Tuning a nanobody against a Micromonospora Hint domain protein

An arginine stands out on one strand of our target, a Hedgehog/Intein (Hint) domain-containing protein from Micromonospora. It offers a binder both a positive charge and a backbone free to hydrogen bond. Every structure and binding outcome here is predicted, not measured.

The target sequence, possibly a single domain: MARMLIVDSFTVPRVGVVITGRPELADIREGDALWLNQGELRHRVSVRAVHHLCARFIDSRVALAGVNTSLVLDGVPEGTELPGLWLSSE

The starting nanobody: QVQLQESGGGLVQPGGSLRLSCAASGFTFSDYAMSWVRQAPGEGREWVSGISWDGRYTDYADSVKGRFTIARDNVKNTLYLLMDSLKSDDTAVYYCAKVGNPKSDEIAFAIDSWGQGTQVTVSS

Folding the sequences together gives this model.
């Protein structure tokens, strides 16, 4: 079971919604369907891409647990204030 | 005292239709975005649809796009959810939900008030 606190977010032209954070408990992978959570409220989103900041990082479609990583998300409702929300696999 | 009262739920066959209503009082309805949220037995509360305070734009969870329509009447202070092509997976309690910040672009989160819910059951 993966989870991730969203620390920051940006809307990037032609790319979409990008968030940053550090996966916990398990890795998050390109193509994963996740819940975007606030308290008891949840909404289904998906990981379109994983972006790593380090140029020496192996080109990977996996956001490793414990590693600060960026995700491109599909399905986020317009206007959502993302920092402070949780992503979770279950 | 914000009050949200849902109605219009019931038992319906797969492929059927329902219209849910939410009567709102205790706040300036036309200043706030509103959402429908549902909860199936043993699951969390899932956002279904939202509508901006002035009705200018709407959005839907992928699971209901093309089947459900959210609408509001700012004169009657009423929120609606028109549900078509219902499936067994749509069985849930449906809640009317108020976004807390007036005239915010947010339509899904920052909910500060909930109704008591109306049961929708889709079964053959």
């Amino acid at each position: 079971m993966a989870r991730m606190l969203i620390v920051d977010s940006f809307t990037v032209p032609r790319v979409g919604v990008v968030i940053t954070g550090r996966p916990e408990l398990a890795d998050i992978r390109e193509g994963d369907a996740l819940w975007l959570n606030q308290g008891e409220l949840r909404h289904r989103v998906s990981v379109r891409a994983v972006h790593h900041l380090c140029a020496r990082f192996i080109d990977s479609r996996v956001a490793l647990a414990g590693v600060n990583t960026s995700l491109v998300l599909d399905g986020v409702p317009e206007g959502t204030e993302l920092p402070g929300l949780w992503l979770s696999s279950e | 005292q914000v009050q949200l009262q849902e109605s219009g739920g019931g038992l319906v066959q797969p492929g059927g239709s329902l219209r849910l209503s939410c009567a709102a009082s205790g706040f300036t309805f036309s200043d706030y975005a509103m959402s429908w949220v549902r909860q199936a037995p043993g699951e969390g509360r899932e956002w279904v649809s939202g509508i901006s305070w002035d009705g200018r734009y709407t959005d839907y969870a992928d699971s209901v796009k093309g089947r459900f329509t959210i609408a509001r009447d700012n004169v009657k202070n009423t929120l609606y959810l028109l549900m078509d092509s219902l499936k067994s997976d749509d069985t849930a309690v449906y809640y009317c939900a108020k976004v807390g910040n007036p005239k915010s672009d947010e339509i899904a989160f920052a909910i500060d008030s909930w109704g008591q819910g109306t049961q929708v059951t889709v079964s053959s």

Target R42 forms a salt bridge with binder E43 and pairs backbones with binder R45 and W47, all in the framework. In the CDR3 loop, binder F109 nestles among target L36, Q38, L41, H43, T80 and L85. Each mutant makes one swap in the parent, the best design so far.

D59L changes a CDR2 aspartate that grazes target P77 and E78. Its affinity is estimated to be lower than the parent's. No reliable pose emerges, but a branched, oily side chain may fit poorly at this edge.

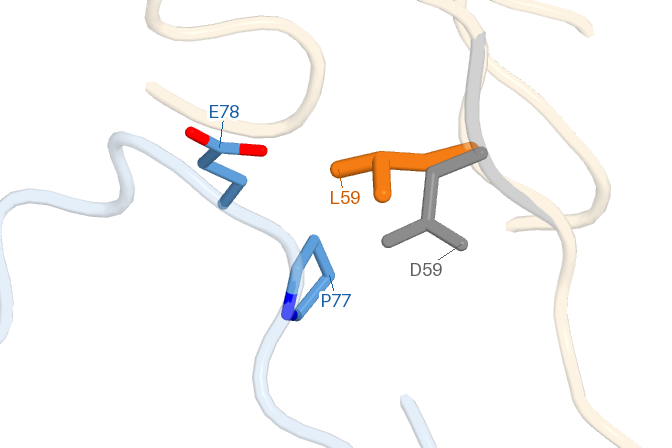
D59L laid onto the parent's pose, with the old side chain gray, the new one orange and target P77 and E78 blue. Here and below, any dashes link polar atoms that lie close in one sampled model; the text counts only contacts that most of the models share.

F109L trades the ring lying among target L36, L41, L85 and their neighbors for a smaller hydrophobe. The swap is predicted to leave a weaker binder. The complex is uncertain, though leucine plausibly fills less of the patch.

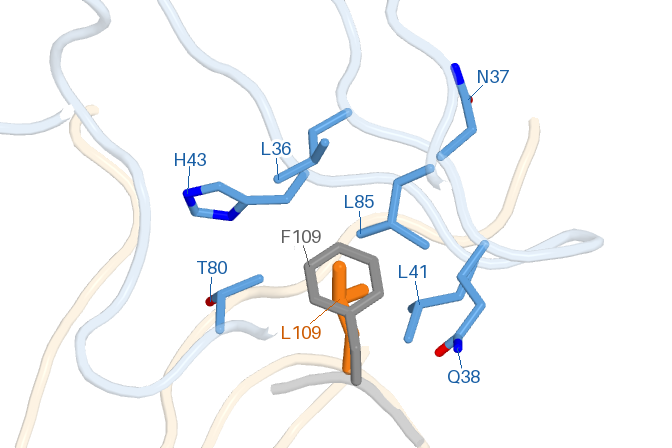
F109L with target L36, Q38, L41, H43 and L85.

I111N puts an amide where a CDR3 isoleucine brushes target Q38 and L41. It compromises modelled affinity. With no dependable pose, one guess is that the loop needs the isoleucine for its own packing.

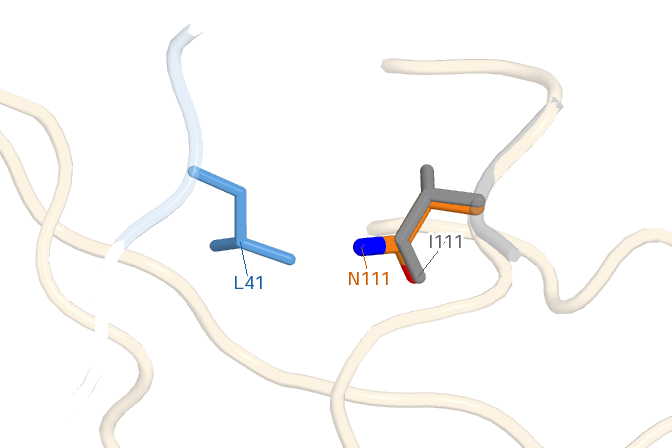
I111N overlaid on the parent's pose beside target L41.

D59G removes the side chain that skims target P77 and E78. Predicted binding improves, and this mutant becomes the parent. Glycine makes no lasting target contact, but binder I107 gains a backbone-to-backbone hydrogen bond with target E78. Leucine also removed the charge, so extra room or flexibility is a likelier reason than charge alone.

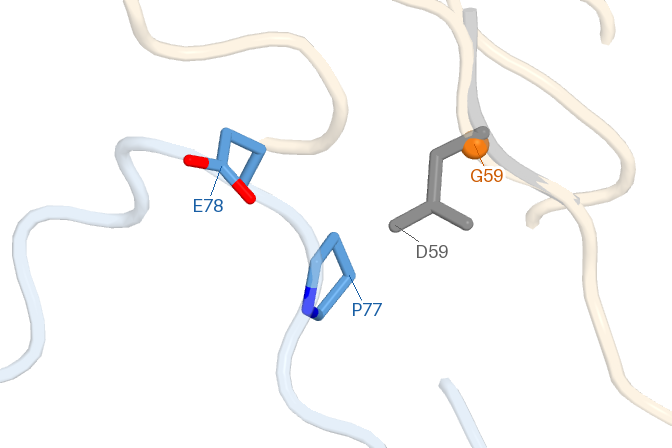
D59G beside target P77 and E78.

E106K reverses the charge of a CDR3 glutamate that rests on target G79 and T80 and hydrogen bonds to the backbone of E81. Estimated affinity falls far below the parent's, with no convincing pose. Lysine cannot accept a hydrogen bond as a carboxylate does, which may explain why it fares badly even near acidic target residues.

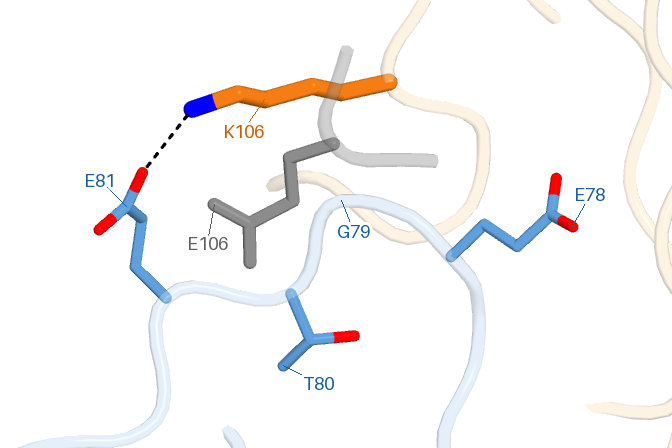
E106K with target E78, G79, T80 and E81.

I107M alters the CDR3 residue that lies against target E78 and pairs with its backbone. A much weaker binder is expected. Its placement is unresolved, but flexible methionine may brace the loop less well than isoleucine.

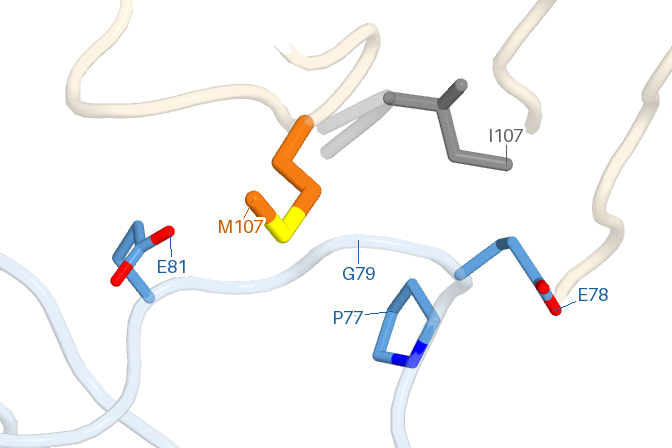
I107M overlaid on the parent's pose near target P77, E78, G79 and E81.

I111W brings a large ring to the isoleucine's light contact with target Q38 and L41. The swap sharply cuts computed affinity. No trustworthy pose results, and tryptophan may simply be too bulky here.

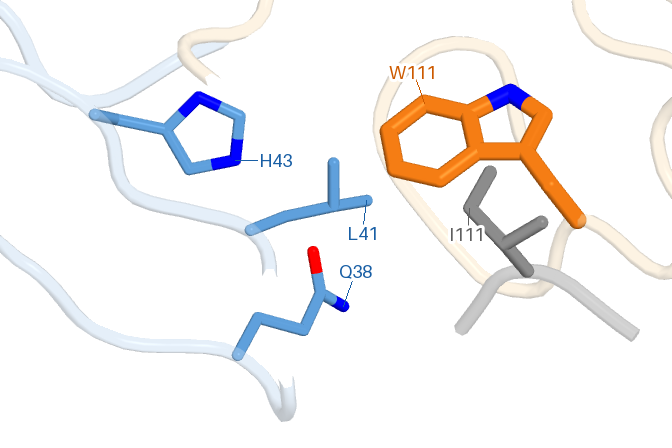
I111W with target Q38, L41 and H43.

F109S puts a small polar group in place of the ring covering the target's leucine patch. Predicted binding is reduced. Serine only grazes target Q38 and L41, and the nanobody shifts. Binder E46, A108 and W114 find contacts with target W35, H43 and L41, respectively, while binder E106 loses its packing and I107 its backbone bond. The new contacts apparently cannot replace a buried ring.

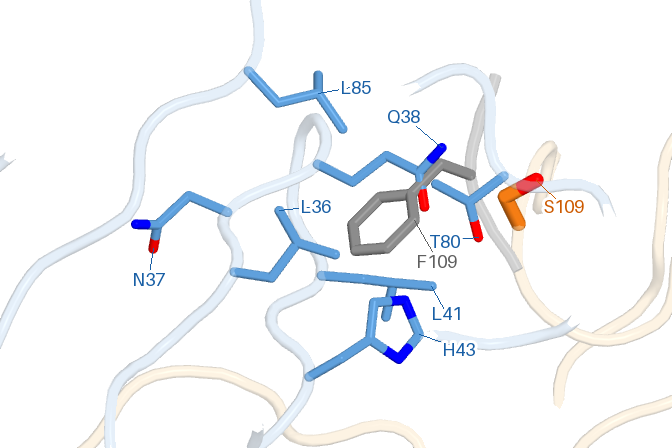
F109S with target L36, Q38, L41, H43 and L85.

I111Y sets a phenol where isoleucine skims target Q38 and L41. Its affinity is estimated to be far lower than the parent's. The pose is uncertain, but as with tryptophan, a ring may crowd the loop.

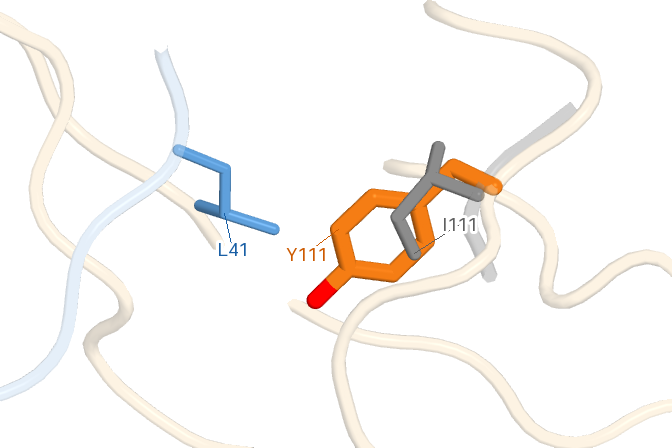
I111Y overlaid on the parent's pose beside target L41.

A110W enlarges a CDR3 alanine whose backbone hydrogen bonds to target Q38. The swap is predicted to give a much stronger binder, and it joins D59G in the parent. Tryptophan keeps that bond, lies against target Q38 and L85, and hydrogen bonds to the backbone of target E81. Its broad ring and NH group probably suit a spot offering both oily surface and a polar partner. Elsewhere, binder F109 reaches target N37 and binder W114 meets target L41. Binder I107 gives up its bond and packing with target E78, and binder E106 leaves target G79, losses that seem affordable.

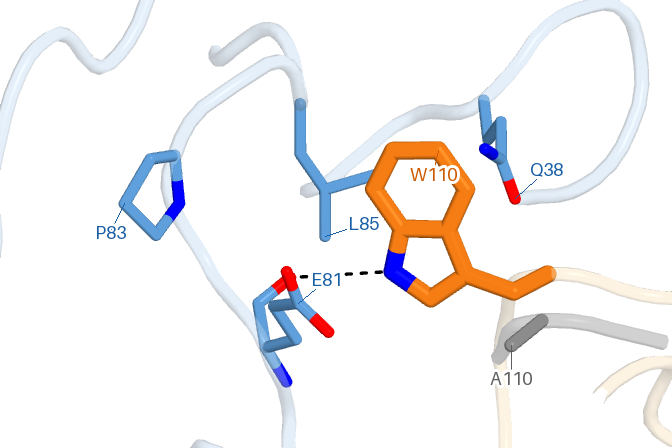
A110W with target Q38, E81, P83 and L85.

Y57I replaces a CDR2 tyrosine that just reaches target E78. It leaves modelled affinity about the same, so the parent stays. Isoleucine sits more snugly against that glutamate, but oily contact with a charged rim residue probably earns little.

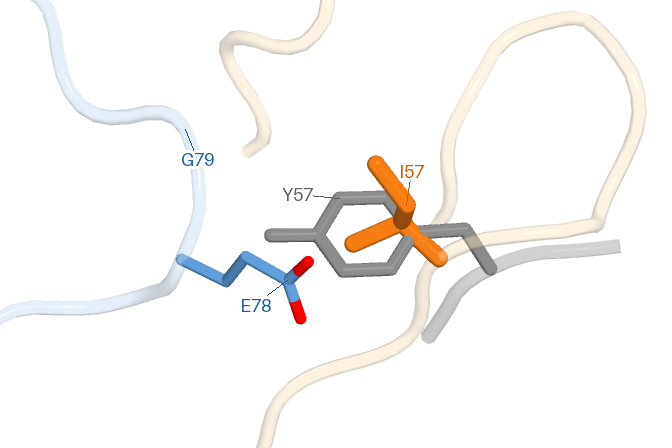
Y57I beside target E78 and G79.

I111V trims one carbon from the side chain brushing target Q38 and L41. Predicted binding drops steeply. The nanobody moves, and valine holds no consistent target contact. The parent's slight contacts do not explain this, but losses with smaller, larger and polar replacements suggest that isoleucine's exact shape supports CDR3.

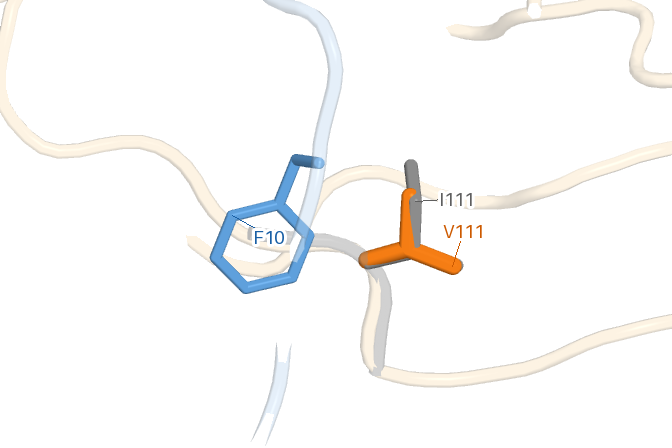
I111V near target F10, with the parent laid onto the mutant's pose.

I107V shortens an isoleucine that now only grazes target E78. Estimated affinity is far below the parent's, and no clear pose forms. Valine keeps the branching that methionine lacks, so the loop may need both isoleucine's branch and its length.

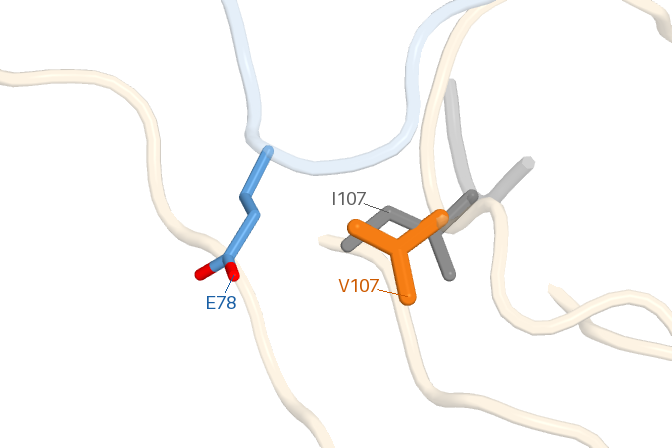
I107V overlaid on the parent's pose beside target E78.

F109L returns, now beside binder W110, where the phenylalanine contacts target L36, N37, Q38, L41, H43 and L85. The swap is expected to leave a far weaker binder. There is no reliable pose to inspect, but the neighboring tryptophan does not seem to make this ring dispensable.

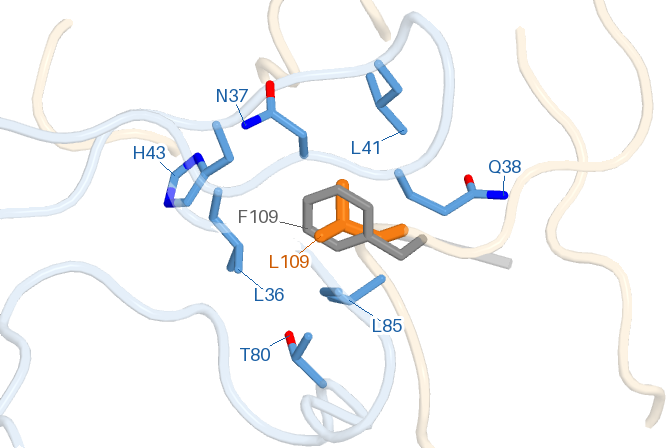
F109L with target L36, N37, Q38, L41, H43 and L85.

F109R replaces the same ring, on the same target patch, with a long, charged side chain. It severely compromises predicted affinity. The placement is uncertain, though burying a charge among leucines is likely to be costly.

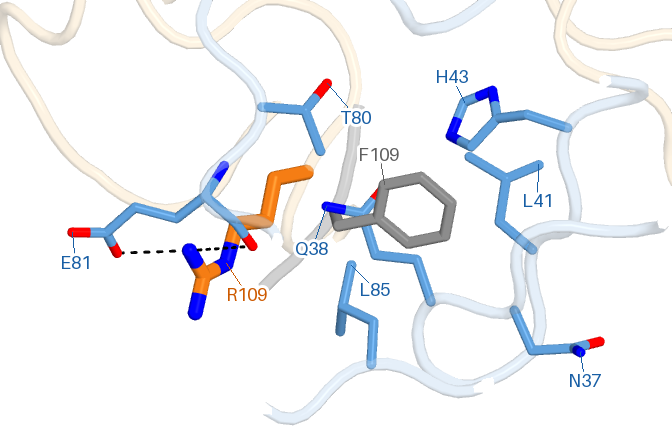
F109R with target Q38, L41, H43, E81 and L85.

D105Q neutralizes and lengthens a CDR3 aspartate in glancing contact with target E78 and G79. Computed binding is greatly reduced. The nanobody changes position, and glutamine finds no stable partner on the target. Such faint contacts do not account for the loss, so the aspartate may help shape the loop.

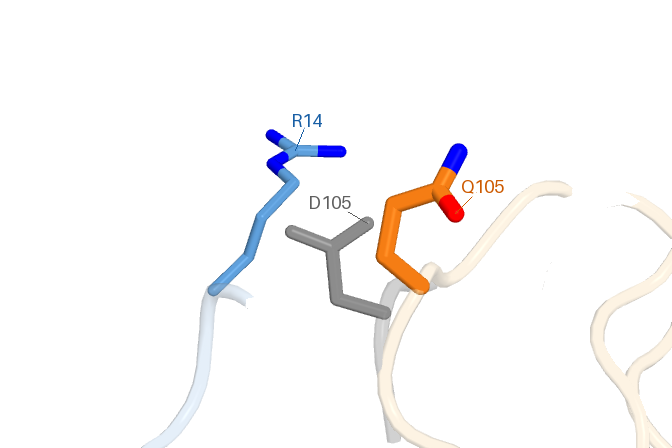
D105Q near target R14, with the parent laid onto the mutant's pose.

The best design is D59G/A110W, which has a confidently modelled interface and is predicted to bind far better than the starting nanobody.

Its sequence: QVQLQESGGGLVQPGGSLRLSCAASGFTFSDYAMSWVRQAPGEGREWVSGISWDGRYTGYADSVKGRFTIARDNVKNTLYLLMDSLKSDDTAVYYCAKVGNPKSDEIAFWIDSWGQGTQVTVSS

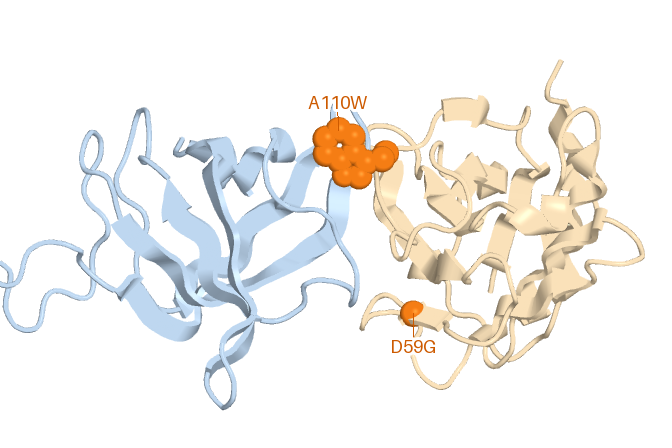
The whole final complex, with the target pale blue, the binder pale orange and D59G/A110W as orange spheres.

The predictions favor a binder that pairs with the target's exposed backbone and covers the leucines beside it. In the framework, binder R45 and W47 supply backbone bonds to target E40 and R42, acidic binder E43 meets the arginine's charge, and hydrophobic binder V37 and W114 cover target L41, though none of these positions was varied. In CDR3, the favored residues are phenylalanine at 109 for the leucine patch, tryptophan at 110 for target Q38, L85 and the E81 backbone, and glutamate at 106 to bond with that backbone too.

The predictions also favor glycine at binder position 59, tolerate tyrosine or isoleucine at 57, and prefer keeping D105, I107 and I111. They argue against shrinking or charging 109, reversing the charge at 106, and assuming that a loop residue is free to change because it hardly meets the target.